The target was scorpine-like peptide Ev37 from Euscorpiops validus.

Target sequence: GLINEKKVQQYLDEKLPNGVVKGALKSLVHKAAKNQNLCAFNVDTVGMCDADCKRQGKAKGVCHGTKCKCDVELSYKK

Starting minibinder: SYSKKDVKIIIMILVFAIIPEYLPTGDADGLIKGLRRILKEFMGEKGAKRAVRLLKEVLKNARKDPKKTERLLKELKRLVMNHN

A model of the two together, with the target as the first chain:
């Protein structure tokens, strides 16, 4: 998916020293990836809500608060 | 190796991961310090200071002014995503 958790975790391992801060950030990244934290305050992270909706076969995705809402698919649903 | 686009995406994922976990407590100082280290390497001292200031403003306003918070977060996203 667009949230490549492995790539983010590897980046943190390369850029931060071992310790409480790195561990906490890695834990938050895992939680965000698990909970699909794509939205905050109507802001789409980097188009990830939109991309996720399109992967599901919807026309687009728009953030409403913390929730990613997909518009109705115009093509036939299967 | 990480392209500029990859790093921008990673930074914004970190920002969005921090926000919901620290709104109730208001204490994100340690995590912001870690993020600042990444921001400094990517966009320099001045850019990192500005980005961190915007994130702190997001956290400060999140509970009381959602419209201001949205504007601040869009500004932070623009700062990171448009960095050259």
């Amino acid at each position: 998916g667009l949230i490549n958790e492995k790539k983010v975790q590897q980046y943190l391992d390369e850029k931060l020293p071992n310790g409480v801060v790195k561990g906490a950030l890695k834990s938050l990244v895992h939680k965000a990836a698990k909970n699909q934290n794509l939205c905050a305050f109507n802001v789409d992270t980097v188009g990830m809500c939109d991309a996720d909706c399109k992967r599901q076969g919807k026309a687009k995705g728009v953030c409403h608060g913390t929730k990613c809402k997909c518009d109705v698919e115009l093509s036939y649903k299967k | 190796s990480y392209s500029k686009k990859d790093v921008k995406i990673i930074i914004m994922i970190l920002v969005f991961a921090i926000i919901p976990e620290y709104l109730p407590t208001g204490d994100a100082d340690g995590l912001i310090k870690g993020l600042r280290r990444i921001l400094k390497e990517f966009m320099g001292e001045k850019g990192a200071k500005r980005a961190v200031r915007l994130l702190k403003e997001v956290l400060k306003n999140a509970r009381k002014d959602p419209k201001k918070t949205e504007r601040l977060l869009k500004e932070l996203k623009r700062l990171v995503m448009n960095h050259n």

All structures and outcomes here were computed, and none was tested by experiment.

Trial 1 made the binder edits Y2F, F16P and A28V, which left predicted binding about the same. In helix 1, F16 had lain across target loop residues L38, C39, A40 and V43 to T45, whereas P16 reached only T45. F2 lost a hydrogen bond to the target's Y11 backbone but added contact with Q10 and E14, and V28 made no stable contact. The contacts did not explain why losing F16 was tolerated. The starting design remained the baseline.

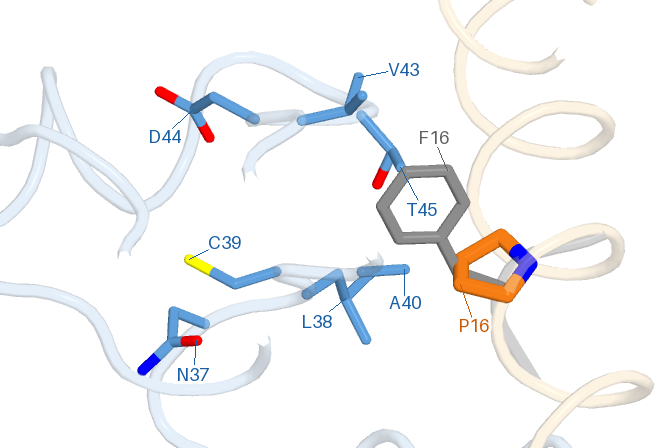
F16P near target L38 to A40 and V43 to T45, with the old side chain gray, the new one orange and the target blue. Throughout, dashed lines are the polar contacts of just the one model drawn; a bond that most other predictions lack is treated as absent in the text.

Trial 2, with Y2V, E70Y and M81L, underperformed in silico. V2 still touched target Y11 but lost K7 and the backbone hydrogen bond. In helix 4, Y70 met target V43, giving up contact with F41 and a hydrogen bond to N42, while L81 only grazed target V46. Either missing hydrogen bond may have contributed.

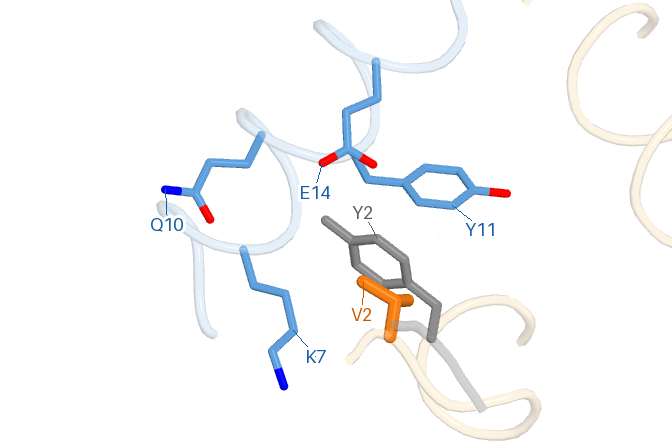
Y2V beside target K7, Q10, Y11 and E14.

Trial 3 combined I9V, E41D and R71K and was level with the baseline, so it was not kept. The shorter D41 in helix 2 preserved the negative charge and the salt bridge to target K15. V9 still reached target V46, and position 71 stayed outside the interface.

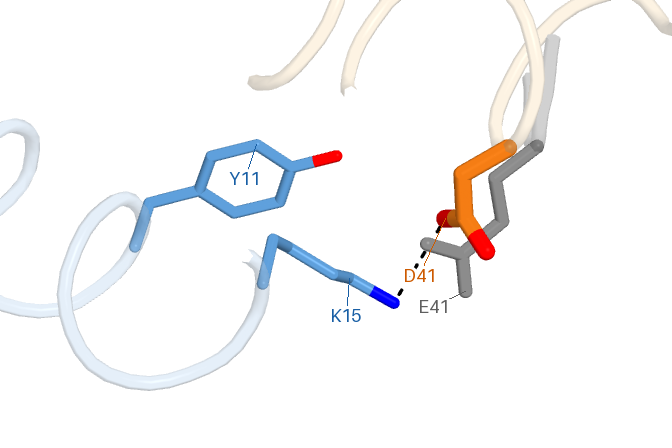
E41D with target Y11 and K15.

Trial 4, K77N alone, was predicted to weaken binding. K77 in helix 4 had hydrogen-bonded to the target's D44 backbone and rested against T45. N77 bonded to the target's V46 backbone instead, and binder F16 lost target L38 and V43. Lysine's reach probably suited this loop better.

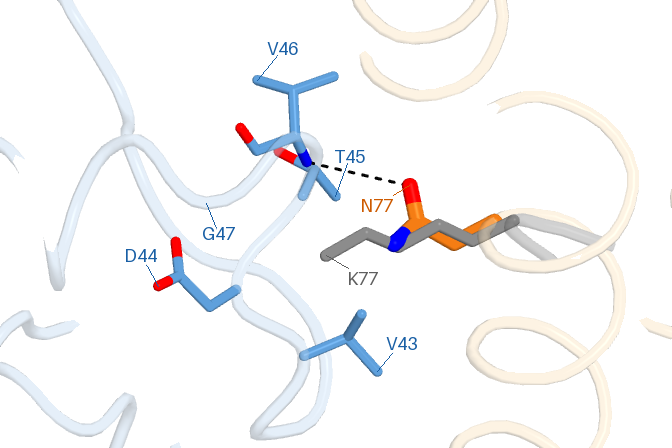
K77N along target V43 to G47.

Trial 5 introduced I9V, L31Q and L72T for a predicted gain, and all three entered the baseline. Q31 in helix 2 lay against target A24, L25 and L28, as leucine had, so this nonpolar patch accepted a side chain with a polar tip. V9 retained target V46, and T72 had no stable target contact. Binder Y2 added a hydrogen bond to the target's K7 backbone, and binder I18 moved from target L25 to L28. No single edit could be credited.

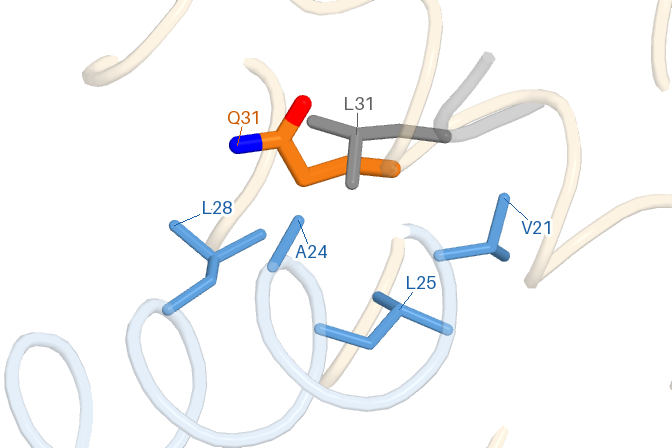
L31Q facing target V21, A24, L25 and L28.

Trial 6 tested E21W, with no appreciable predicted change, and the baseline stood. W21 in helix 1 kept contact with target L28 but gave up the salt bridge to target K31, suggesting that this charge pair was dispensable.

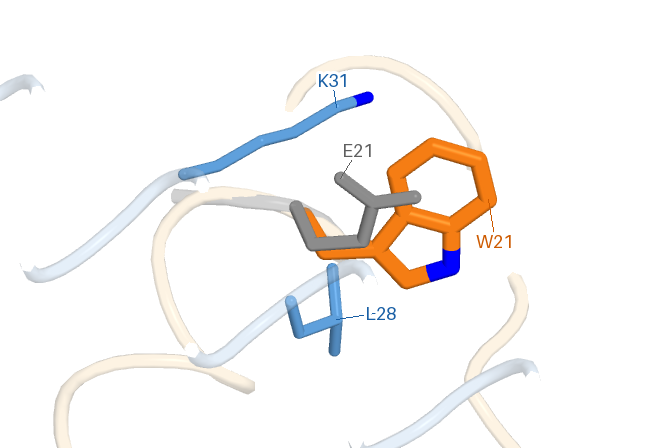
E21W beside target L28 and K31.

Trial 7, with Y2I, V58I and E70H, was far inferior by the score. Lacking tyrosine's hydroxyl, I2 lost the hydrogen bonds to the target backbone at K7 and Y11. H70 exchanged the hydrogen bond to target N42 for one to the F41 backbone, and I58 in helix 3 made no lasting contact. As in trial 2, positions 2 and 70 changed together, so their effects could not be separated.

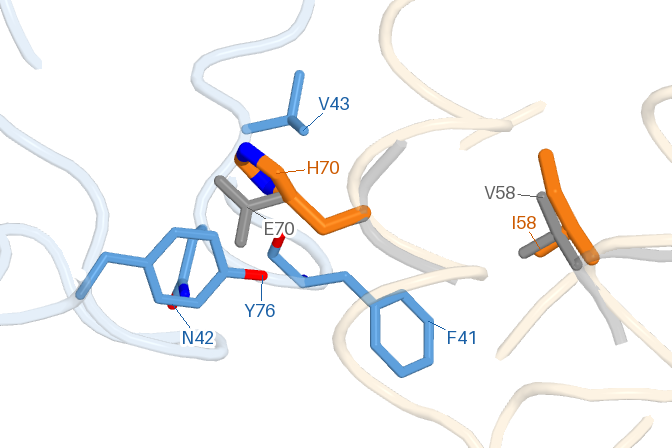
E70H and V58I with target F41, N42, V43 and Y76.

Trial 8 made E21F, E41Y and T69M, with a large predicted loss. The original residues had supplied salt bridges to target K31 and K15 and contact with target F41. The variant could not be placed reliably on the target, so its contacts were unknown. Removing both acidic side chains at once was one possible cause.

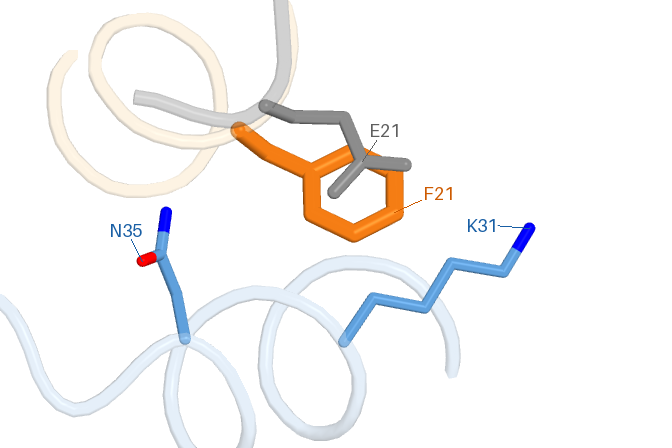
E21F near target K31 and N35, with the old binder laid onto the new pose.

Trial 9, with V7F, P20T and G34M, matched the baseline in silico and was set aside. G34 in helix 2 had only skimmed the target, whereas M34 reached target L16, P17, V21, K22 and L25. F7 stayed against target Y11, and T20 lost a marginal contact with target N37. The added contact brought no net benefit in this combination.

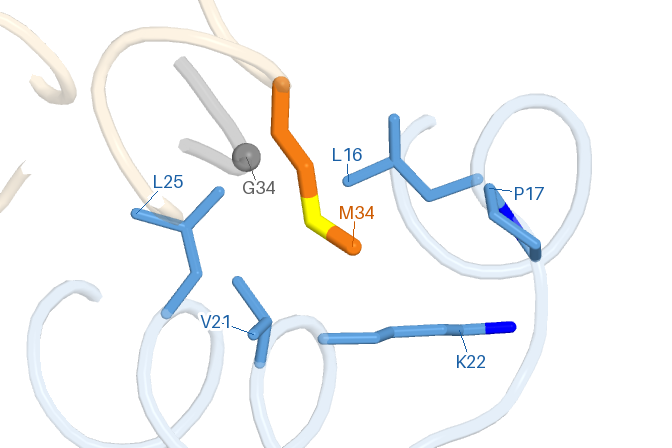
G34M among target L16, P17, V21, K22 and L25.

Trial 10 combined I10S, L35W and K77F and was predicted to diminish binding sharply. I10 in helix 1 had sat against target V8 and Y11, L35 in helix 2 had brushed target L25, and K77 had bonded to the target backbone at D44 and T45. No dependable binding geometry emerged. Lost hydrophobic contact, crowding by tryptophan and lost hydrogen bonds were all plausible causes.

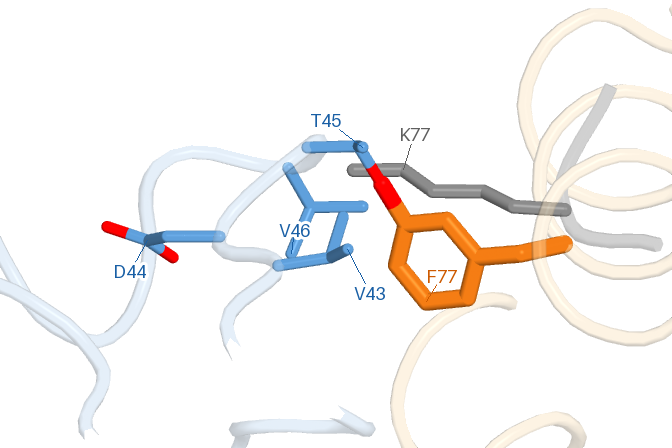
K77F along target V43 to V46.

Trial 11, I38V alone, was neutral by the score and was not retained. The smaller side chain in helix 2 held on to target Y11 but no longer reached target L16, a contact that apparently mattered little.

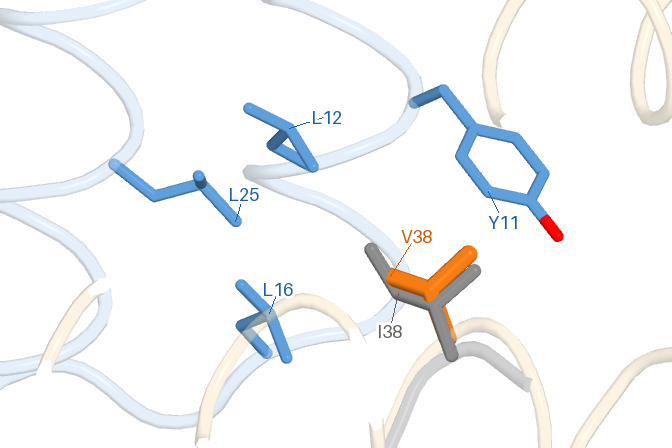
I38V with target Y11, L12, L16 and L25.

Trial 12 introduced V7M, E21V and A62V and greatly underperformed in silico. V21 lost both target L28 and the K31 salt bridge, merely grazing A24. M7 and V62 kept their target partners, Y11 and F41, but binder Y2 lost its backbone hydrogen bonds. These scattered changes suggested a shifted binder, without showing which edit had moved it.

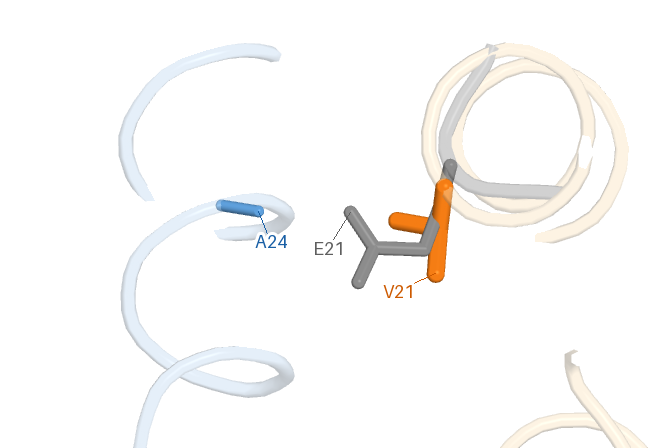
E21V near target A24, with the old binder superimposed on the new pose.

Trial 13, with A17L, G34M and P66F, gave a large predicted loss. A17 in helix 1 had rested against target L28, and P66 in helix 4 had lightly touched target F41. The new complex was too uncertain to interpret. Since G34M had been tolerated in trial 9, added bulk at position 17 or 66 was the likelier cause.

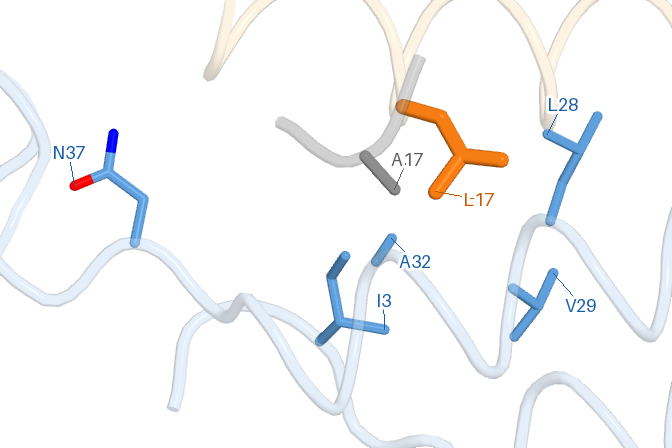
A17L among target I3, L28, V29, A32 and N37.

Trial 14, with A17G, V58I and T69A, was predicted to boost binding and became the baseline. G17 made only slight contact with target L28, while neighbouring binder F16 gained target A32 and N35 and left V43. I58 and binder I19 now met target F41, which A69 still touched. The smaller residues may have let the binder settle differently against the target's helix and loop, although no edit was tested alone.

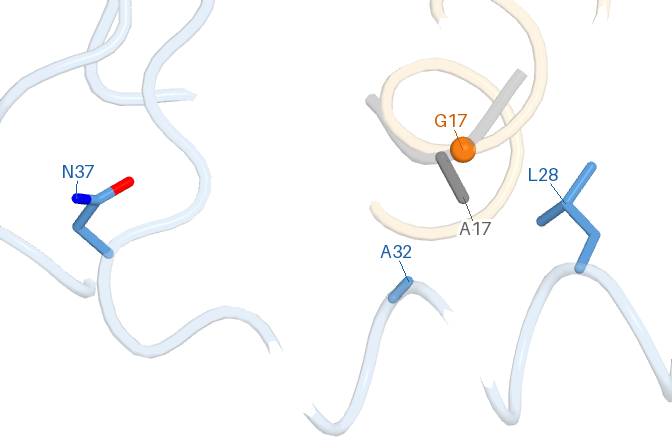
A17G facing target L28, A32 and N37.

Trial 15 made E21W, G30Y and R37Y, with essentially no predicted effect, and none was carried forward. W21 lay along target S27, L28 and K31 without the salt bridge. In helix 2, Y30 extended to target V20, V21 and A24, and Y37 retained target L16 and P17. Binder F16 lost target A32 and N35, which may have offset the new aromatic contacts.

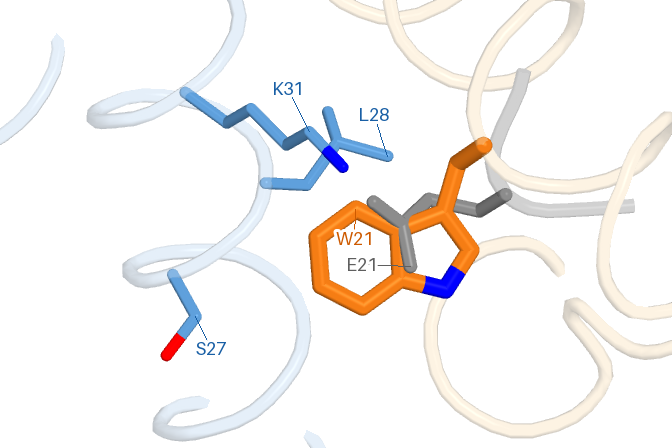
E21W with target S27, L28 and K31.

Trial 16, P20M alone, was slightly superior by the score and joined the baseline. P20 had made no stable contact, and M20 just reached target A40. That light nonpolar contact, or the removal of proline from helix 1, might account for the small difference.

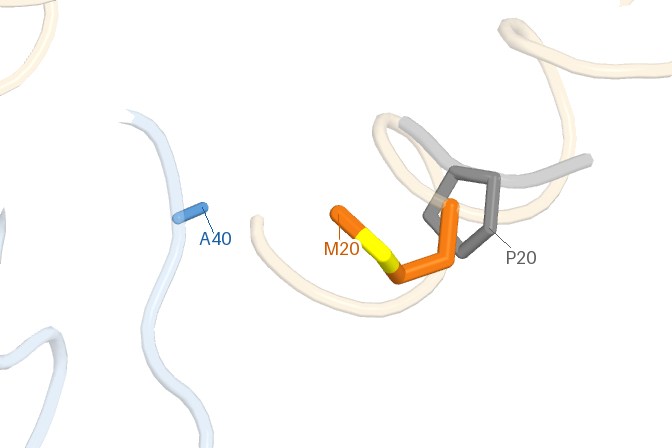
P20M beside target A40.

Trial 17 combined Y2F, D6E and K74I and performed on a par with the baseline in silico, leaving it in place. E6 kept the salt bridge to target K7, and I74 kept contact with target V43. F2 lost the backbone hydrogen bonds but lay against target K7, Q10 and Y11. Together with trial 1, this suggested that the hydroxyl was optional when the ring remained.

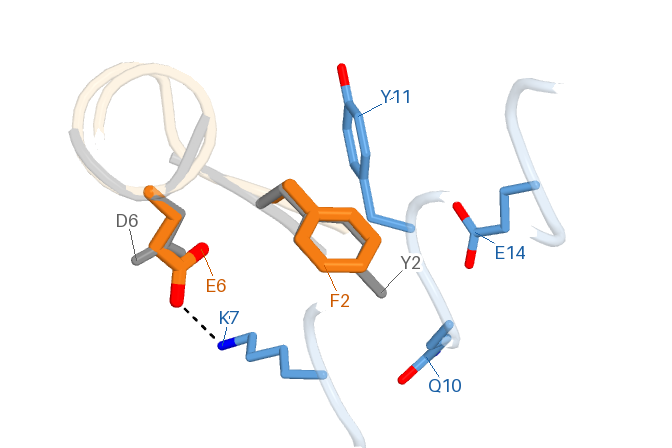
Y2F and D6E near target K7, Q10, Y11 and E14.

Trial 18, with V9I, M12E and E70L, was predicted to weaken binding greatly. L70 left target F41 and N42 for T45, losing its hydrogen bond. E12 put a charge against nonpolar target M48, and I9 moved from target V46 to I3 and R55. Binder K5 also approached the like-charged target R55, and binder D6 lost its salt bridge, suggesting a broadly displaced interface.

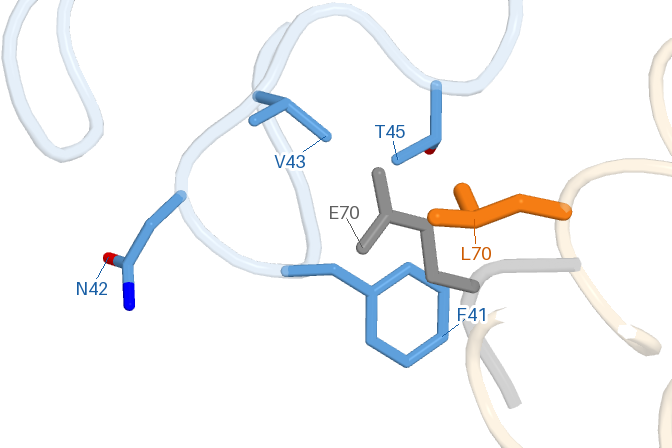
E70L with target F41, N42, V43 and T45.

The best design was that of trial 16, which carried I9V, A17G, P20M, L31Q, V58I, T69A and L72T and far outperformed the start in silico.

Final sequence: SYSKKDVKVIIMILVFGIIMEYLPTGDADGQIKGLRRILKEFMGEKGAKRAVRLLKEILKNARKDPKKAERTLKELKRLVMNHN

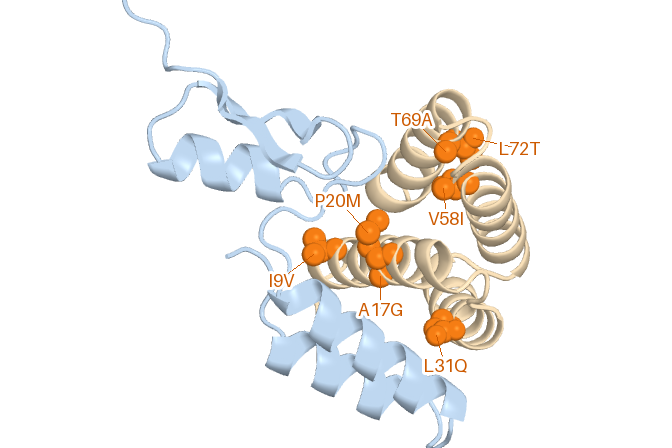
The final complex, with the target pale blue, the binder pale orange and side chains that differ from the start as orange spheres.

Overall, the predictions favored a largely nonpolar binder face with polar anchors. An aromatic residue at binder position 2 and hydrophobic residues at 7, 10 and 38 surrounded target Y11. Binder I18 and Q31 met target L28, while binder I19, I58, A62 and A69 gathered around target F41. Along the same target loop, the preferred anchors were a long hydrogen-bond donor, binder K77, at the D44 backbone and an acceptor, binder E70, at N42. Only K77 was tested alone, but every variant that replaced E70 fared worse. Glycine at 17, glutamine at 31 and alanine at 69 were favored as parts of combined edits.

The predictions disfavored combinations that put bulk at binder position 17 or 69, a polar residue at 10 or 12, or an aliphatic residue at 2. They favored keeping an acid at binder position 41 opposite target K15, though only combined edits tested it, whereas the salt bridge to target K31 could be spared. Contact area alone was a poor guide: variants that removed the broadly engaged F16, or enlarged position 30 or 34, could leave predicted binding about the same.